Q: An arginine sits in a loop of the target, an NlpC/P60 family protein from Pseudomonadota, and offers a binder both a positive charge and a long flank to lie against. Here are the two chains.

Target: MMWNKQTAIRYLQTHARPASISSCAQYTREAVQAGGIHLMRTGLAKDYGSSLVGAGFYEVHGDPQPGDVVVIQATGAHTAGHMAMFDGQIWISDFRQLHGFYPGPEYRIHRPAYKIYRHD

Starting minibinder: NDFYRNNRRYRRLSRRDKRRFRRLMRRLLAQGLIPPEQAAAYAALILRDLAREGDPQKVMEAIENQ

In silico complex, binder last:
Amino acid sequence: MMWNKQTAIRYLQTHARPASISSCAQYTREAVQAGGIHLMRTGLAKDYGSSLVGAGFYEVHGDPQPGDVVVIQATGAHTAGHMAMFDGQIWISDFRQLHGFYPGPEYRIHRPAYKIYRHD
Amino acid sequence: NDFYRNNRRYRRLSRRDKRRFRRLMRRLLAQGLIPPEQAAAYAALILRDLAREGDPQKVMEAIENQ
């Protein structure tokens, strides 16, 4: 399995919308797959950690690197959680997240648990 | 400067939309949300969004209100 993180990043950079359309998991999964890695589909973004690990990603700590994927747990009415990829400067999901990996004000207030994953 | 002069999508914006776009870019740079060395790259991406979505004012408002 050959991982091309630059292709994955470019997929998101070219497909991302101006604002969320509630499709973060689909966009992030499609980006990973454009980079050459198949992810087992699951229903909610918050549950993608096991799919990422099963595909050879591993959890990391510290500063993110290009191609890293964040999986964020649910908060309040955002019951699906969230998922995004780091392009080297910003996190991108179904939109370009200019304020960090927490995609909106409720996430930034409540700061639900998250994990960041990397593939070599 | 040369980026705006050479970018077809920027040139096609109305005078009002050009002013708001420049204000948006200045705000993003001033807030540290985009590094200066990548300003042209992100400007090109946002301009593409404006062209694809068809309502530049609403798109720029959505970006501002993230």

How do they meet?

A: The structures and binding outcomes here all come from computation, not measurement. That arginine, target Arg96, forms a salt bridge with Asp49 in the binder's fourth helix. The same helix reaches target Pro18, Gln89 and Ile90, while the binder's terminal Gln66 hydrogen-bonds to the backbone of target Arg96 and Leu98. Each binder mutant is compared with the template, the best design so far.

Q: What is the expected effect of Y42S on binding?

A: It is expected to diminish binding. Tyr42, in the binder's fourth helix, rests against target Ile90, and the mutant has no reliable docking position. Serine is probably too small to cover that hydrophobic side chain.

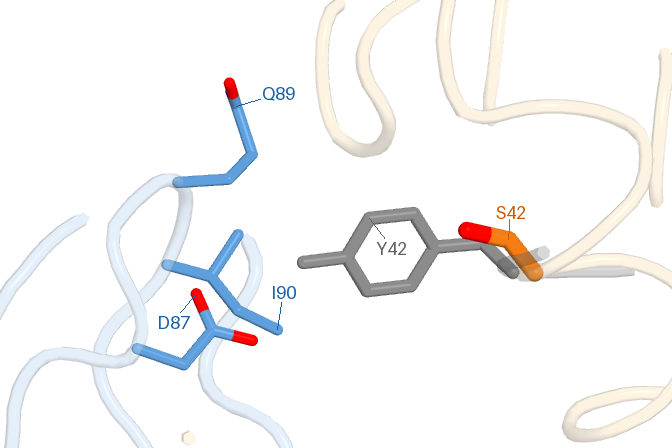
Y42S overlaid on the template's pose near target Asp87, Gln89 and Ile90, with the old side chain gray, the new one orange and target residues blue. Each close-up shows one of several predicted models, with close polar atoms joined by dashes; a bond that most other predictions lack is treated as absent in the text.

Q: Would P35Y with L45Y make the binder better?

A: Probably, yes, and this mutant becomes the template. In a binder loop, Pro35 only grazes target Gln89, whereas Tyr35 lies against it. In the fourth helix, Tyr45 keeps leucine's contact with target Arg96 and adds packing and a hydrogen bond with target Gln13. Tyrosine's ring and hydroxyl plausibly suit these polar surfaces, though neither mutation can be credited alone.

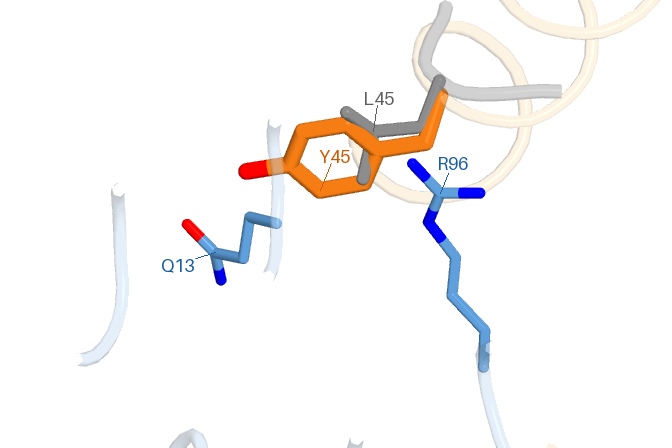
L45Y with target Gln13 and Arg96.

Q: Suppose D2R and Y42F were introduced. What would happen to binding?

A: It would likely improve, so both are carried forward. Position 2, in the binder's first helix, has no lasting target contact either way. The template's Tyr42 hydrogen-bonds to target Asp87 and Gln89 and touches Ile90; Phe42 instead lies against target Arg96 and Leu98. Binder Gln66 also gains packing with Leu98. Losing the hydroxyl may free the ring for a more hydrophobic spot, but D2R could contribute too.

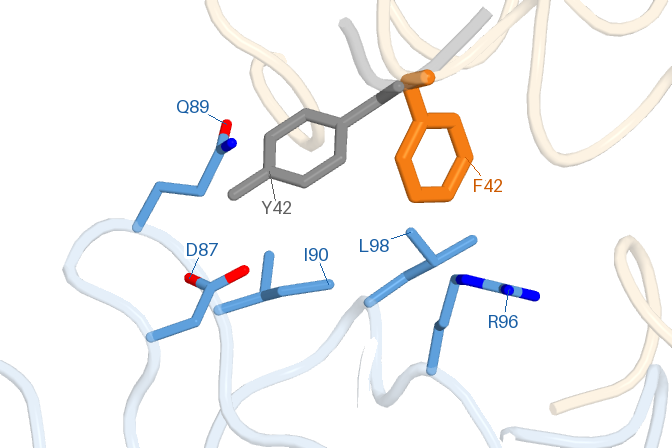
Y42F among target Asp87, Gln89, Ile90, Arg96 and Leu98.

Q: How does R48A change binding to the target?

A: It is predicted to erode binding severely, leaving no dependable pose. The contacts do not explain this: Arg48, in the binder's fourth helix, has no stable partner in this template, although it hydrogen-bonds to the backbone of target Gln13 in the starting design.

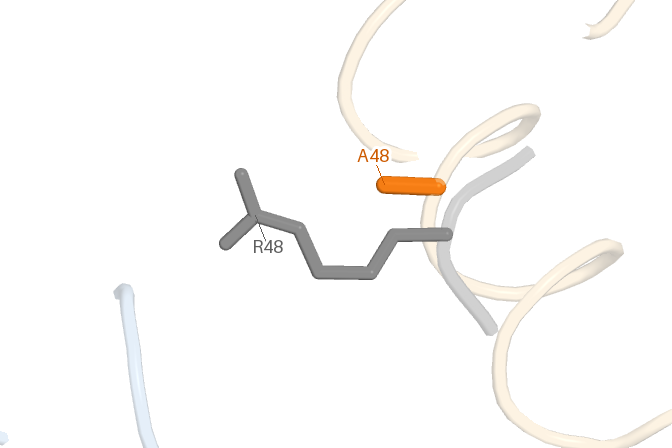
R48A, with no target residue near enough to draw.

Q: After Q38E, how well does this binder bind?

A: Probably far less well than before. Gln38, in the fourth helix, leans on target Gln89, while the mutant finds no convincing placement. Glutamate is similar in size, so the cause may be its negative charge or the loss of the amide's hydrogen-bond donor.

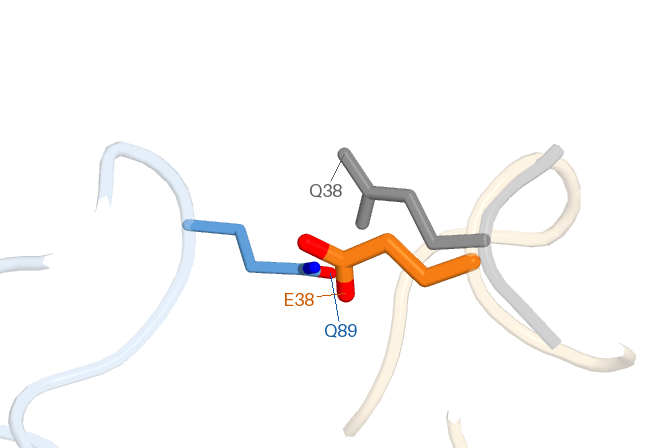
Q38E overlaid on the template's pose beside target Gln89.

Q: What should D49F do to binding?

A: It is expected to diminish binding greatly. Binder Asp49 touches target Pro18 and pairs with Arg96, and with phenylalanine the docking becomes uncertain. A bulky neutral ring cannot make that salt bridge and may crowd the space.

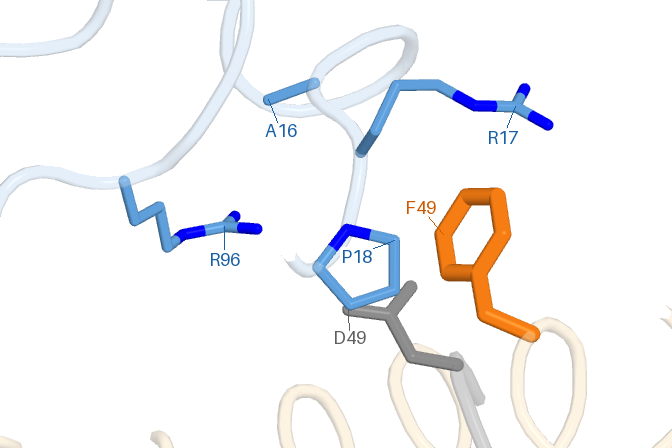
D49F with target Ala16, Arg17, Pro18 and Arg96.

Q: Would L33V together with V59F be an improvement?

A: Probably not; it looks much worse. Leu33, in a binder loop, contacts target His99, and Val59, in the fifth helix, contacts target Pro18. The mutant has no trustworthy pose. Valine may fall short or phenylalanine may be too large; the pair does not tell us which.

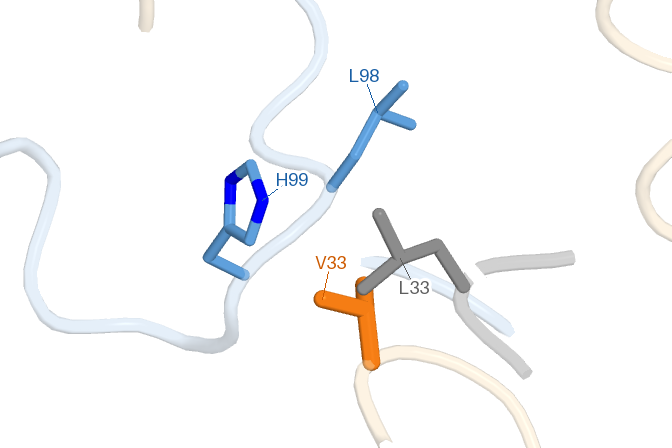
L33V near target Leu98 and His99.

Q: Suppose the binder carried L50F. What then?

A: Binding would likely improve, and Phe50 joins the template. Neither side chain at this fourth-helix position keeps a contact with the target, so any benefit is presumably indirect, perhaps through packing within the binder.

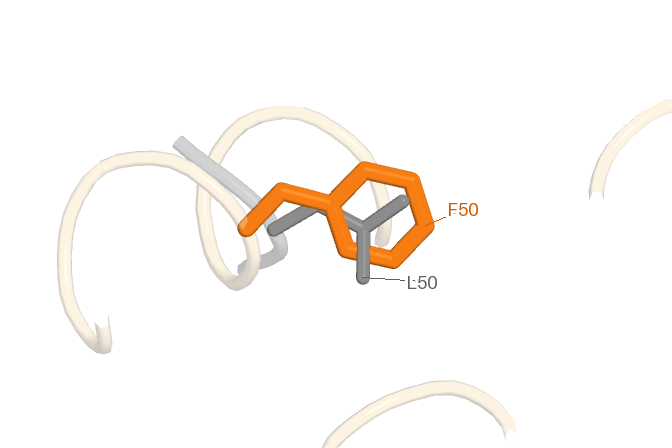
L50F, with no target residue within drawing range.

Q: How does N1Q change binding?

A: It boosts predicted binding and is kept. The binder's first residue makes no persistent target contact before or after, yet the interface shifts. Binder Phe42 gains target Ile90, and Tyr45 gains packing and a hydrogen bond with target Asp87. Meanwhile binder Leu28, Leu33 and Tyr35 lose contacts with target Leu98, His99 and Gln89, respectively. Why such a small mutation does this is unclear.

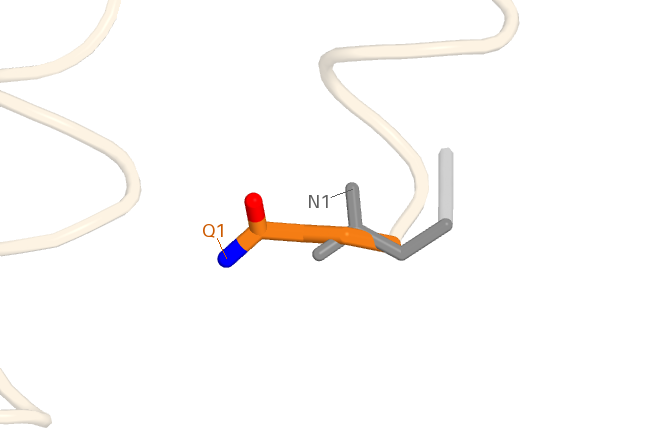
N1Q with the earlier binder overlaid on the new pose and no target residue close by.

Q: How well does the binder bind after D49E?

A: Probably far less well than before. Binder Asp49 fits against target Pro18 and Arg96, salt-bridging the latter, but the glutamate mutant does not settle into a clear pose. The charge is unchanged and the side chain is just one methylene longer, which suggests that this spot demands a particular reach as well.

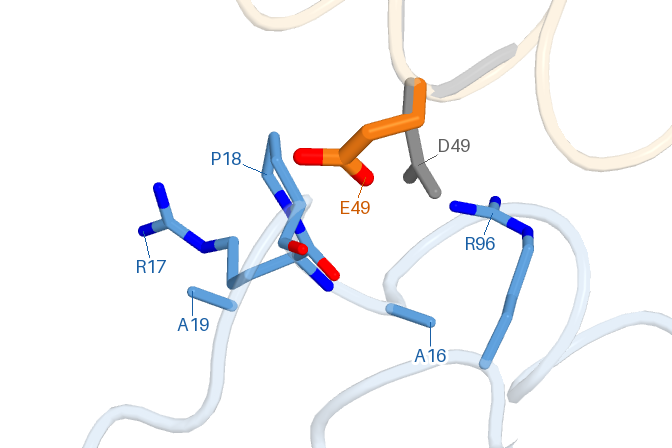
D49E overlaid on the template's pose near target Arg17, Pro18 and Arg96.

Q: What effect is expected from I63S?

A: A large drop in predicted binding. Ile63, in the binder's fifth helix, sits against target Leu98, and with serine no reliable complex emerges. A small polar side chain probably gives up the benefit of burying two hydrophobic surfaces together.

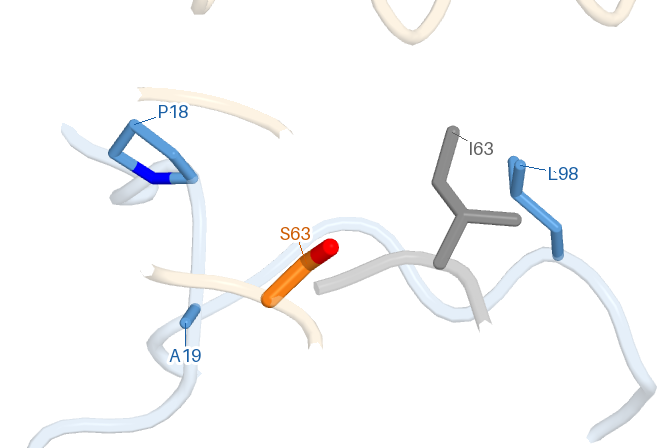
I63S overlaid on the template's pose with target Pro18, Ala19 and Leu98.

Q: Would F42Y plus E53K make the binder better?

A: Probably not; it looks far worse, and its placement is uncertain. Binder Phe42 covers target Ile90 and Leu98, while Glu53, further along the helix, touches target Pro18. Lysine might be repelled by target Arg17, the salt-bridge partner of Glu53 in the starting design. Tyr42 docks in earlier templates, but its hydroxyl may suit this one less, so the blame stays unassigned.

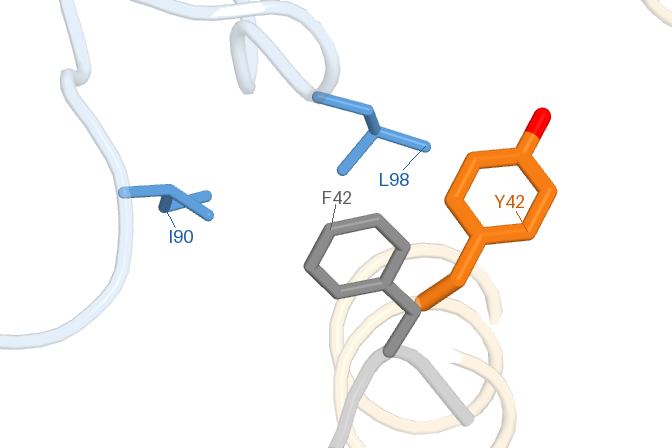
F42Y overlaid on the template's pose beside target Ile90 and Leu98.

Q: Suppose D49R and Q66W went in together. What would happen?

A: Binding would probably weaken drastically, with no credible pose. Arginine replaces the binder's salt-bridging aspartate with a charge that should repel target Arg96. Binder Gln66 lies on target Phe95, hydrogen-bonds to the backbone of Arg96 and Leu98, and bonds to target Arg108 through its own backbone. Tryptophan may not fit that network. Either mutation could be responsible.

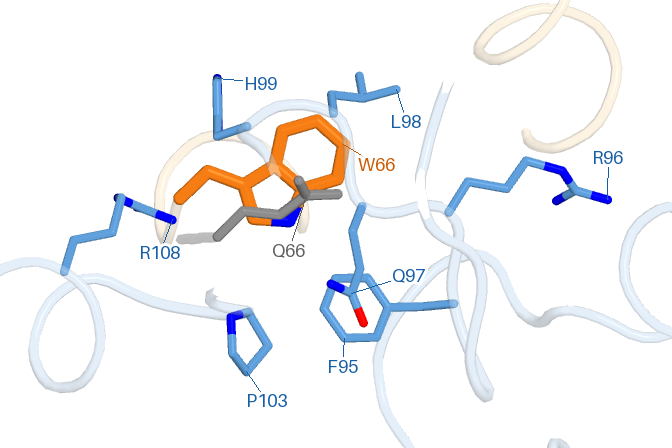
Q66W overlaid on the template's pose amid target Phe95, Arg96, Leu98 and Arg108.

Q: How does L33H alter binding?

A: It is predicted to erode binding sharply, and the mutant lacks a well-defined position on the target. Binder Leu33 now only brushes target His99, too little contact to explain the loss. Leucine may help shape the binder's own loop.

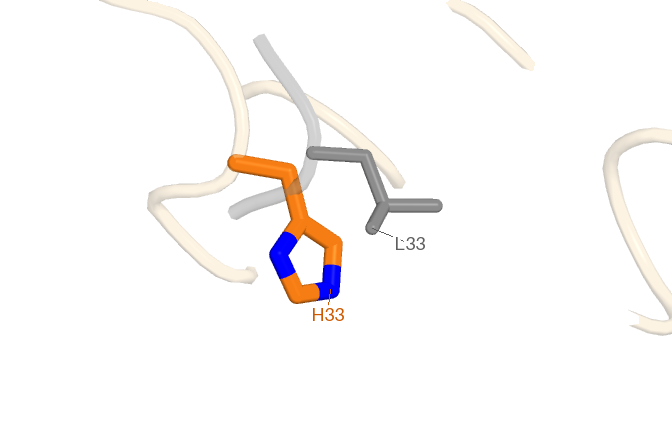
L33H overlaid on the template's pose, with no target residue near enough to show.

Q: After Y45W and Q66Y, how well does it bind?

A: Probably much less well, with no dependable docking. Binder Tyr45 now hydrogen-bonds to target Asp87 and Gln89 and packs against both, as well as Ile90 and Arg96. Tryptophan is bulkier and lacks the hydroxyl, while tyrosine at 66 removes the amide that can bond to the target's backbone. Both losses are plausible, and they cannot be separated here.

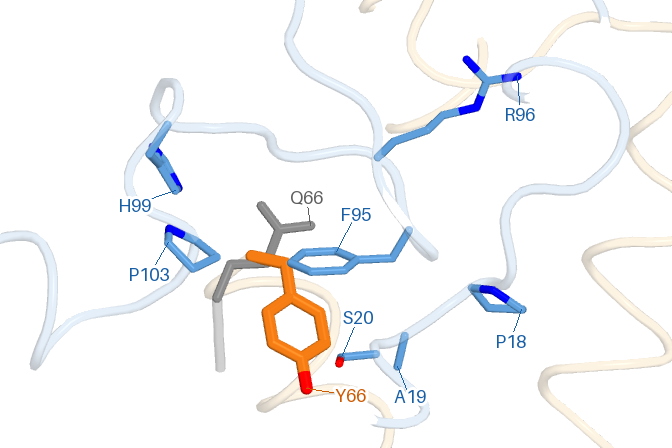
Q66Y with target Pro18, Phe95, Arg96 and His99.

Q: What is F42V expected to do?

A: It is expected to diminish binding greatly. Where binder Phe42 spans target Ile90 and Leu98, valine holds no consistent contact. Binder Tyr45 also loses its hydrogen bonds to target Asp87 and Gln89. New contacts, from binder Leu28, Gln38 and Tyr45 to target Leu98, Gln89 and Gln13, do not compensate. Together with Y42S, this suggests that the position needs a ring's reach, and that hydrophobicity alone is not enough.

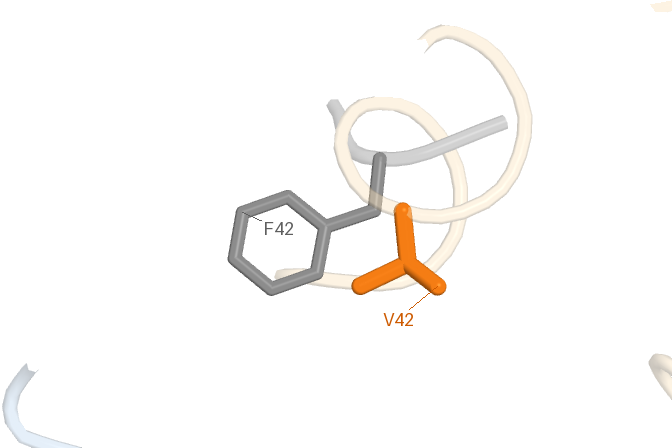
F42V with the earlier binder overlaid on the new pose and no target residue in range.

Q: Would A41S improve the binder?

A: Probably not; it looks about the same, so the template stays. Both small side chains at this fourth-helix position just skim target Gln89. Binder Arg48 loses the hydrogen bond it makes in this template to the backbone of target Gln13, at no evident cost.

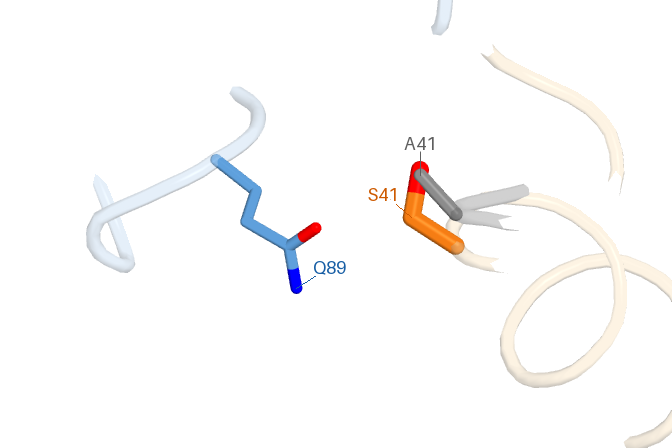
A41S next to target Gln89.

Q: Suppose R48S were combined with D49W. What would happen to binding?

A: It would probably weaken a great deal, leaving the pose unresolved. Binder Arg48 reaches the backbone of target Gln13 and lies along Arg96 despite their like charges; serine is likely too short for either. Tryptophan removes the Asp49 salt bridge and adds bulk beside target Pro18. Single mutations at both positions also fare badly, so both may contribute.

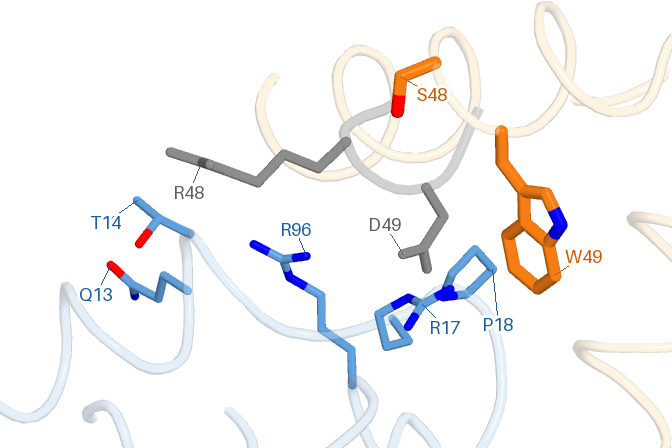
R48S and D49W with target Gln13, Thr14, Arg17, Pro18 and Arg96.

Q: How do A41G and I63R change binding?

A: They are predicted to erode it severely, and no convincing complex forms. Binder Ala41 hardly meets target Gln89, but glycine can loosen a helix. Arginine at 63 puts a charge where isoleucine covers target Leu98. That fits the I63S result, though glycine may share the blame.

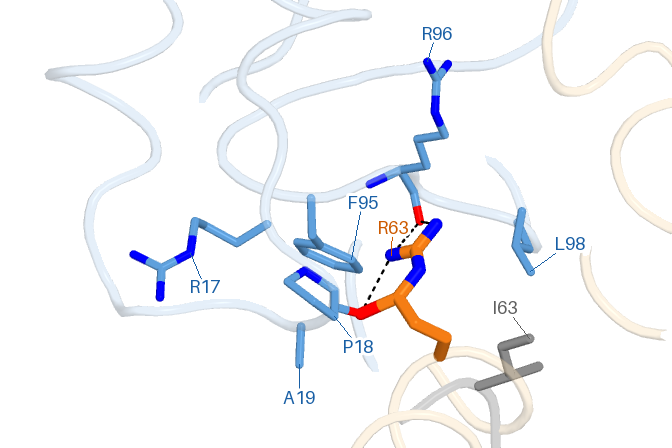
I63R near target Pro18, Phe95, Arg96 and Leu98.

Q: Which design comes out best overall?

A: The template carrying N1Q, D2R, P35Y, Y42F, L45Y and L50F. Its modelled interface is confident, and its predicted binding is far better than that of the starting design.

Best design: QRFYRNNRRYRRLSRRDKRRFRRLMRRLLAQGLIYPEQAAAFAAYILRDFAREGDPQKVMEAIENQ

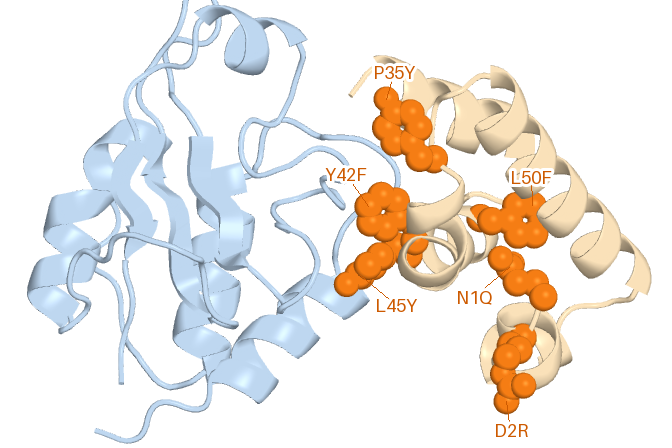
The whole final complex, with the target pale blue, the binder pale orange and side chains that differ from the start as orange spheres.

Q: What does this target want from a binder?

A: The predictions favor a fourth helix that presents Asp49 to target Arg96 and Pro18, with Arg48 alongside. They also favor hydrophobic cover for target Ile90 and Leu98: Phe42 spans both, while Ile46 and Ile63 meet Leu98. Binder Tyr45 supplies a ring and hydrogen bonds at target Asp87 and Gln89, Arg52 and Glu53 flank target Pro18, and Gln66 bonds to the target's loop backbone. The preferences for Tyr45, Glu53 and Gln66 are less certain, since those positions change only in paired mutations.

The predictions disfavor lengthening Asp49 or removing its charge, shrinking position 42 or 48, making position 63 polar, and placing glutamate at 38 or histidine at 33. Serine at 41 looks neutral. Gln1 and Phe50 are favored without any steady target contact, so residues away from the interface deserve attention too.